# Designing an antibody Fv against a ubiquitin-like protein

The target is a ubiquitin-like protein from Clupeocephala, possibly just one domain of it: MTSQRDLDTVNLRLILVSGKTQDFTFSPNDSATDIARHVFENWPAGWEEESVSSPSILRLIFQGRFLHGNVTLGALKLPPGRTTVMHLVARETLPEPNSHGQRNREKTTESSCCLLL

The starting antibody, with heavy-chain residues marked H: and light-chain residues L:, each chain numbered sequentially: VH: EVQLLESGPGLVKPSQTLSLTCTVSGGSVSDGTYIWSWIRQHPGKGLEWIGYIYASGSTNYNPSLKSRVAMSVDTSKNQFSLTLSSVTAADTAVYYCARGGRVYRLFGIWGQGTLVTVSS VL: DIQMTQSPSSLSASVGDRVTIACRASQSVKSRLNWYQQKPGKAPKLLIYAADTLRSGVPSRFSGSGSGTDFTLTISSVRPEDFATYFCQQEYSSVITFGQGTKVDIK

Here is the predicted structure of the unmutated complex.
Amino acid sequence: MTSQRDLDTVNLRLILVSGKTQDFTFSPNDSATDIARHVFENWPAGWEEESVSSPSILRLIFQGRFLHGNVTLGALKLPPGRTTVMHLVARETLPEPNSHGQRNREKTTESSCCLLL
Amino acid sequence: EVQLLESGPGLVKPSQTLSLTCTVSGGSVSDGTYIWSWIRQHPGKGLEWIGYIYASGSTNYNPSLKSRVAMSVDTSKNQFSLTLSSVTAADTAVYYCARGGRVYRLFGIWGQGTLVTVSS
Amino acid sequence: DIQMTQSPSSLSASVGDRVTIACRASQSVKSRLNWYQQKPGKAPKLLIYAADTLRSGVPSRFSGSGSGTDFTLTISSVRPEDFATYFCQQEYSSVITFGQGTKVDIK
């Protein structure tokens, strides 16, 4: 049933922490960074309260894991012709990287101030 | 692929009303994600934003032109339009239509531009 | 209105030169500053948005920096196809304004 055109496109449904959703179409060659930029460029009507200052703080979550910025959709081997659900979250910086497994260095909290937009 | 194309008279006499239409293809003027804008460029000079219109028909105009400008959307023809009244030679310019984001006004898609000359 | 002032108004560069264009806003626009390239007879083309984000398909020799009132567009190694006029544009205010432009001539 899947045409060659379907293999050349990837449909994502992005879900915000607020529960708002929007469908987007991408190429298998689009990385997580490319996706964040595209969404910023085409920020949906109704997402004004979730607006961010830069696409660089947007992160994708797929199957419970953050996608590294250079991971392409093609590398995920998604089912062709189906919409894949991912979460889009706002992070000013990555979570504090040494909250796990290290000596408890006193670290100030860095806010992900746009996380719940 | 979304494309924009300006149309209208290239020559307008002083004191008349300049009227331009932008035809949208590959997309819809009813898409609430976007704003539909007119931007002009005087000969050998920079870009001047004229205004933008939402799918709803709500407008936002450059204050320096607001008294002479009107914009409209025609969803049945998938077009948006500009009128500029009481034109003078100072209104001679290349007029562009452009699509911007509603929230982030990034003008990522432009028409090719149309020269409007105001001359007797 | 937020006034956008570019410098220089024009410059000449040889292929391979580093080119830097400044844009100053009369008040803070935070990071809502965009850059456009315009070649003669053509519509402007969006290059950079949010001060430092390259639009997809824009060569990596282009970069943007700055926040608040002072912004810079840099071409790290100019190519013949970079001959154009460059404009900054703020969209922080509901009243959109552009810089006056910087013409880059390639020898």

Whenever we speak of binding here, we mean something a computer predicts, from modelled structures, and not something measured.

1. Relative to the incumbent, which for now is the starting design, would H:L106I in CDR-H3 be expected to raise or lower binding to the target? Lower it, most likely. H:L106 lies against the target's F40 and E41, and with isoleucine the model no longer settles on a trustworthy pose. Leucine and isoleucine are equally greasy and equal in size, so the likely culprit is shape: the branch sits at a different place on the side chain. The incumbent stays.

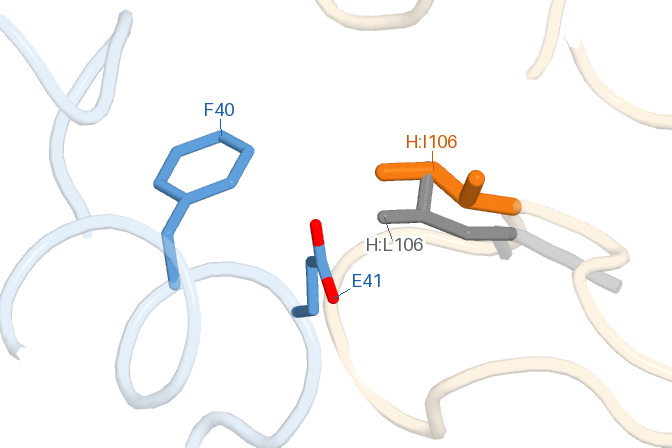
H:L106I beside the target's F40 and E41, with the old side chain in gray, the new one in orange and the target's residues in blue. Dashes in these pictures mark polar contacts in a single prediction; only those that persist from model to model count as bonds in the text.

2. Would H:T33N in CDR-H1, together with H:V103N and H:Y104V in CDR-H3, hurt how this binder sticks to the target? Yes, it's predicted to hurt, and badly. H:T33 rests on N42, H:V103 on W43 and E48, and H:Y104 on F40, W43 and S51, with a side-chain hydrogen bond to the backbone of V52. None of this survives in a reliable pose. Valine has neither a ring nor a polar group to offer at 104, which may matter, but three changes share the blame. The incumbent stays.

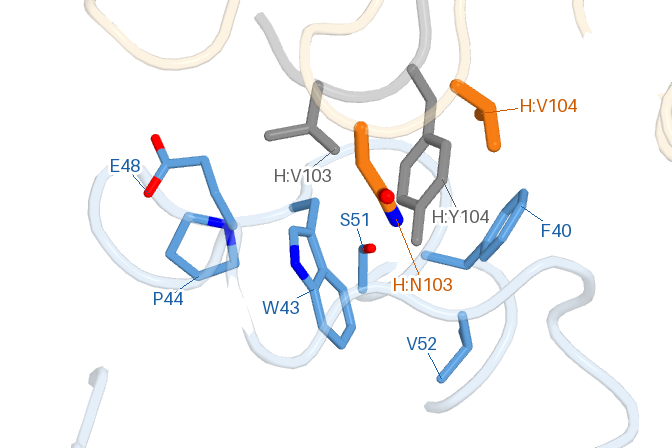
H:V103N and H:Y104V near the target's F40, W43, P44, E48, S51 and V52.

3. Would H:Y104F alone strengthen how the binder grips the target? No, it is predicted to weaken the grip by a wide margin. This is the cleanest test of that tyrosine, because phenylalanine keeps the ring and drops only the hydroxyl. The hydrogen bond to V52's backbone can no longer form, and confidence in the pose goes with it. We may infer that an aromatic ring without a polar group is not enough here. The incumbent stays.

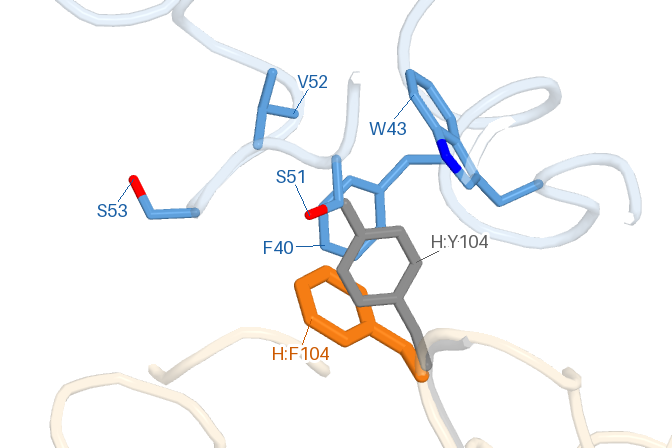
H:Y104F laid onto the earlier design's pose, with the target's F40, W43, S51, V52 and S53.

4. How does H:Y104F look for binding when H:T33L in CDR-H1 and H:R99L in CDR-H3 join it? Poor; predicted binding deteriorates severely. H:T33 sits on N42, and H:R99 only grazes that same residue. Two leucines put grease beside a polar asparagine, which hardly looks helpful, yet H:Y104F already fails alone, so this candidate cannot tell us how much either leucine adds. Again the pose is not dependable, and the incumbent stays.

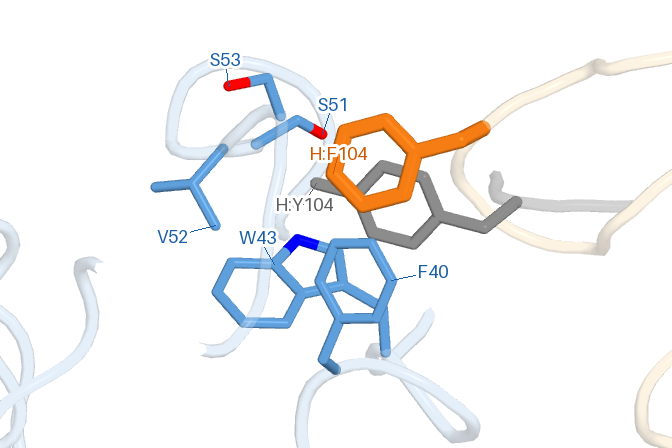
H:Y104F from the triple substitution, with the target's F40, W43, S51, V52 and S53.

5. Is the H:R102I variant a poorer binder of the target than the incumbent? Yes, a far poorer binder, by prediction. In CDR-H3, H:R102 leans on A45 and forms a salt bridge with E48. Isoleucine has no charge to answer that glutamate, and the model finds no convincing placement for it. Putting an oily side chain near an acidic one is a plausible cause. Does that make the salt bridge indispensable? One substitution cannot say. The incumbent stays.

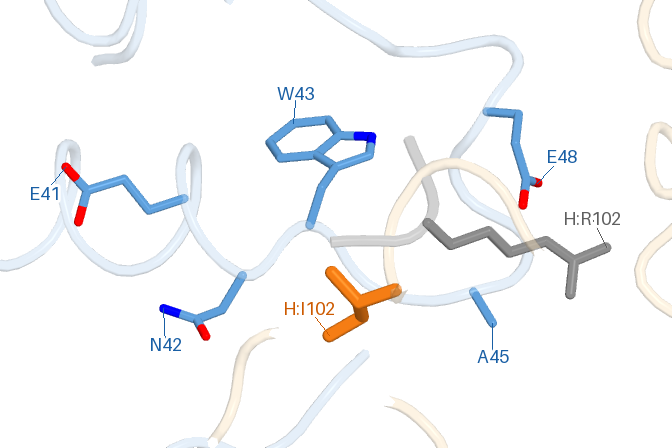
H:R102I near the target's E41, N42, W43, A45 and E48.

6. Relative to the incumbent, would H:L106I, now joined by L:S31A in CDR-L1 and L:S56D in CDR-L2, be expected to raise or lower binding? Lower it, most likely, and by a lot. We have met H:L106I alone, with a smaller predicted loss. L:S31 only brushes S53, and L:S56 has no lasting contact with the target, so the old contacts do not explain why the trio fares so much worse. The new pose is too uncertain to help. The incumbent stays.

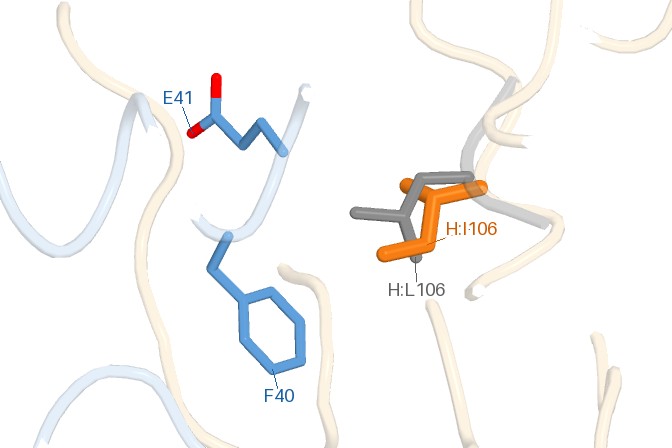
H:L106I from the triple substitution, laid onto the earlier design's pose beside the target's F40 and E41.

7. Would L:R55K in CDR-L2 hurt how this binder sticks to the target? No, it should help, actually, and the predicted gain is large. The arginine just skims E41; the lysine rests against E41 and forms a salt bridge with it. Both side chains are positive, so charge alone cannot be the reason. Perhaps lysine's slimmer end simply fits better beside this glutamate. The candidate becomes the incumbent, and L:K55 is carried forward.

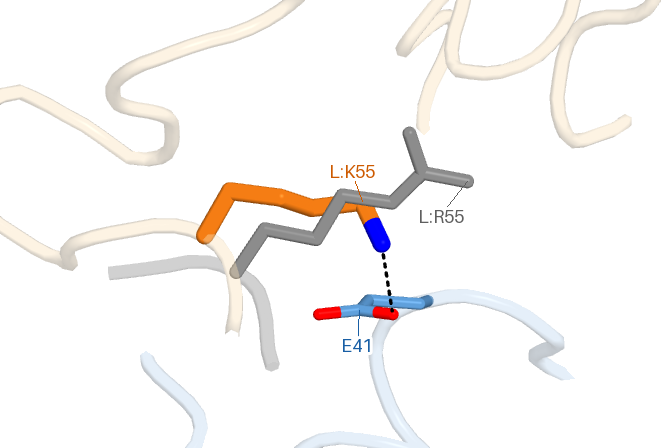
L:R55K beside the target's E41.

8. Would H:V103S and H:Y104K in CDR-H3, with L:Y49F in the light-chain framework, strengthen how the binder grips the target? No, the computed grip weakens drastically. H:V103 covers W43 and E48, H:Y104 holds F40, W43, S51 and V52, and L:Y49 lies on F40, E41 and P55 with a hydrogen bond to E41. Serine offers less greasy surface, lysine has no ring, and phenylalanine cannot make tyrosine's hydrogen bond. Any of these could contribute; with no reliable pose, we cannot divide the loss. The incumbent stays.

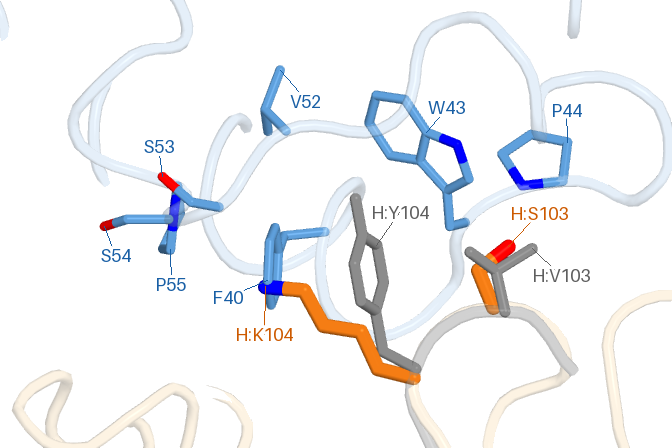
H:Y104K and H:V103S laid onto the earlier design's pose, with the target's F40, W43, P44, V52, S53, S54 and P55.

9. How does H:Y104H look for binding, accompanied by H:G32S in CDR-H1 and L:L54D in CDR-L2? Promising: predicted binding improves. H:H104 still packs on F40 and W43, gives up its packing on S51, and now hydrogen-bonds to the backbone of both F40 and V52. Histidine is aromatic and polar at once, which plausibly suits this spot. H:S32 still only grazes A45, and L:D54 only grazes R37, just as their predecessors did. The contacts point to histidine, though the three were never separated. All three are carried forward.

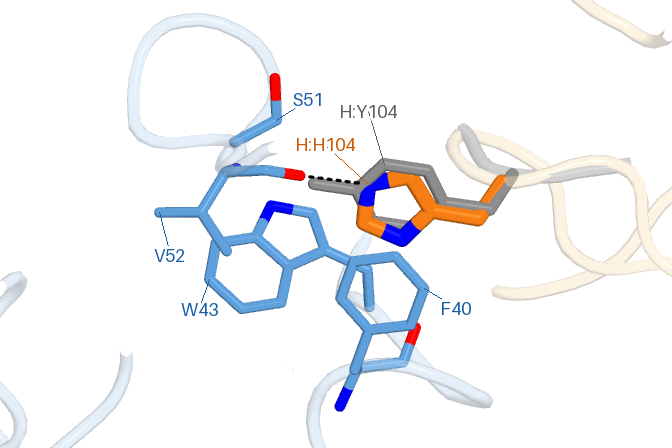
H:Y104H near the target's F40, W43, S51 and V52.

10. Is the variant with H:R102S, H:V103I and H:G108I, all in CDR-H3, a poorer binder of the target than the incumbent? No, it is a better binder, by prediction. H:S102 gives up the salt bridge with E48 and merely brushes A45. Meanwhile H:I103 keeps W43 and E48 and adds A45, H:I108 gains a contact with E41 where glycine had none, and the unchanged H:L106 now packs on F40. Extra greasy surface may outweigh the lost charge pair, but the credit belongs to the group. All three are carried forward.

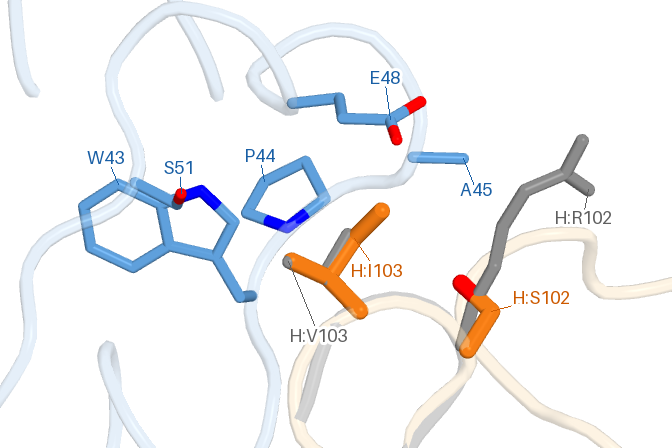
H:V103I and H:R102S near the target's W43, P44, A45, E48 and S51.

11. Relative to the incumbent, would H:I103Y be expected to raise or lower binding to the target? Lower it, most likely. Yet the tyrosine keeps W43 and E48, adds S51 and even hydrogen-bonds to it, losing only A45. Should a new hydrogen bond not help? Not necessarily: the contacts listed do not account for the drop. Perhaps the larger, more polar side chain pays a cost they do not show. The incumbent stays, with H:I103.

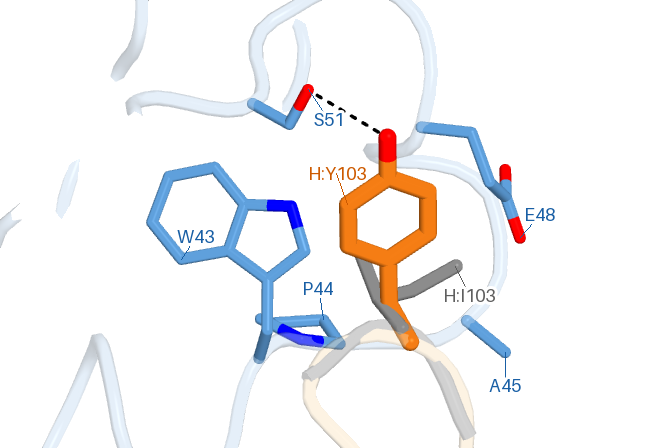
H:I103Y near the target's W43, P44, A45, E48 and S51.

12. Would H:S102A and H:I103R in CDR-H3, with L:Y49Q in the light-chain framework, hurt how this binder sticks to the target? Yes, it's predicted to hurt, very much. H:S102 has little contact to lose. H:I103, however, covers W43, A45 and E48, and L:Y49 packs on F40, E41 and P55 while hydrogen-bonding to E41. Arginine is charged where isoleucine is greasy, and glutamine lacks tyrosine's ring, so either may do harm. The pose is not trustworthy enough to choose. The incumbent stays.

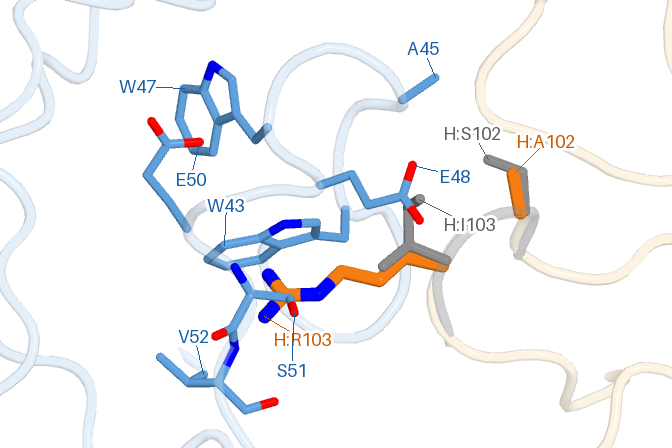
H:I103R and H:S102A laid onto the earlier design's pose, with the target's W43, A45, W47, E48, E50, S51 and V52.

13. Would H:S102I, H:H104Y and H:L106Y, all in CDR-H3, strengthen how the binder grips the target? No, the predicted grip is far weaker. H:H104Y restores the starting residue, trading away the histidine that bonds to the backbone of F40 and V52. H:L106Y puts a bulkier, more polar side chain where leucine meets F40 and E41, and H:S102I adds grease near A45. Crowding is a fair guess, but no firm pose confirms it, and the three changes stay entangled. The incumbent stays.

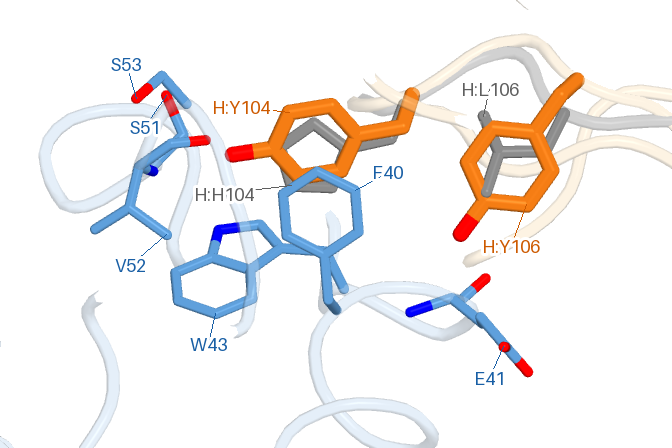
H:H104Y and H:L106Y laid onto the earlier design's pose, with the target's F40, E41, W43, S51, V52 and S53.

14. How does H:H104M look for binding, alongside H:T33M in CDR-H1 and L:T53I in CDR-L2? Poor; predicted binding deteriorates sharply. Methionine at 104 has no ring and cannot replace histidine's hydrogen bonds to the backbone of F40 and V52. H:T33 rests on N42 and L:T53 on P55, and both swap a small, partly polar side chain for a greasier one. The loss at 104 is the easiest to rationalize, but it is not isolated, and the pose is unreliable. The incumbent stays.

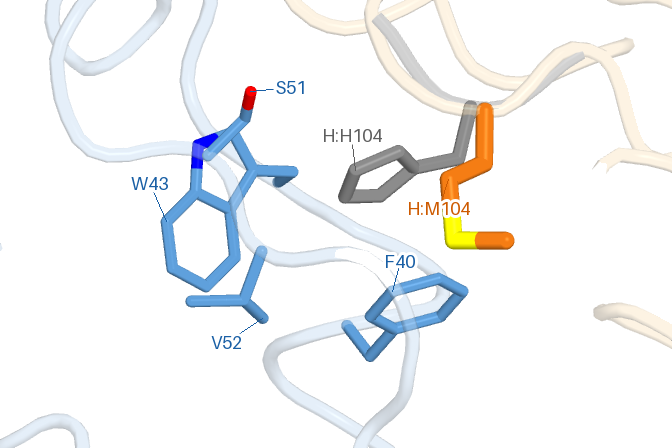
H:H104M laid onto the earlier design's pose, with the target's F40, W43, S51 and V52.

The best design overall is therefore the candidate from the tenth question, predicted to bind far better than the start: VH: EVQLLESGPGLVKPSQTLSLTCTVSGGSVSDSTYIWSWIRQHPGKGLEWIGYIYASGSTNYNPSLKSRVAMSVDTSKNQFSLTLSSVTAADTAVYYCARGGSIHRLFIIWGQGTLVTVSS VL: DIQMTQSPSSLSASVGDRVTIACRASQSVKSRLNWYQQKPGKAPKLLIYAADTDKSGVPSRFSGSGSGTDFTLTISSVRPEDFATYFCQQEYSSVITFGQGTKVDIK

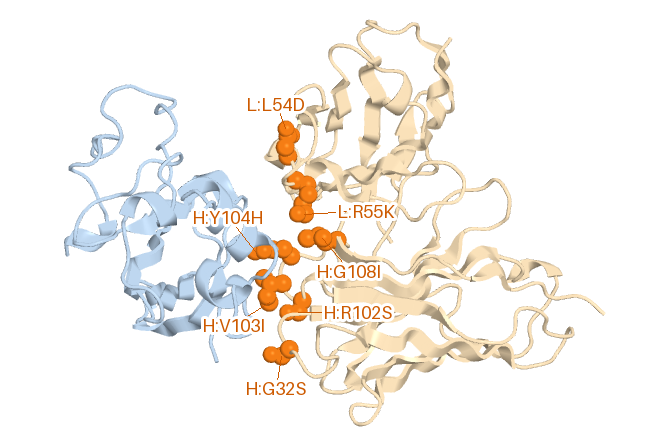
The whole final complex, with the target in pale blue, the binder in pale orange and the side chains that differ from the start as orange spheres.

So what do the predictions favor against this target? At H:104, an aromatic side chain that can also hydrogen-bond to the backbone around F40 and V52: histidine sits in the best design, tyrosine served the start, and phenylalanine alone fails badly. At H:103, a greasy, branched side chain over W43, A45 and E48; tyrosine is worse alone, and asparagine, serine and arginine appear only in failing groups. At H:106, leucine against F40 and E41, since even isoleucine is worse. At L:55, lysine, to pair with E41.

Other advice is more tentative. Keep L:Y49, which packs on F40, E41 and P55 and bonds to E41, and keep the threonines at H:33 and L:53; their replacements fail, but always in company. Isoleucine at H:108 arrives with a successful group and touches E41. At H:102, avoid isoleucine, which fails alone in the starting design; serine is tolerated in the best one, even without the salt bridge to E48. Above all, avoid trading away the polar group at H:104, and do not count on a new hydrogen bond to improve predicted binding by itself.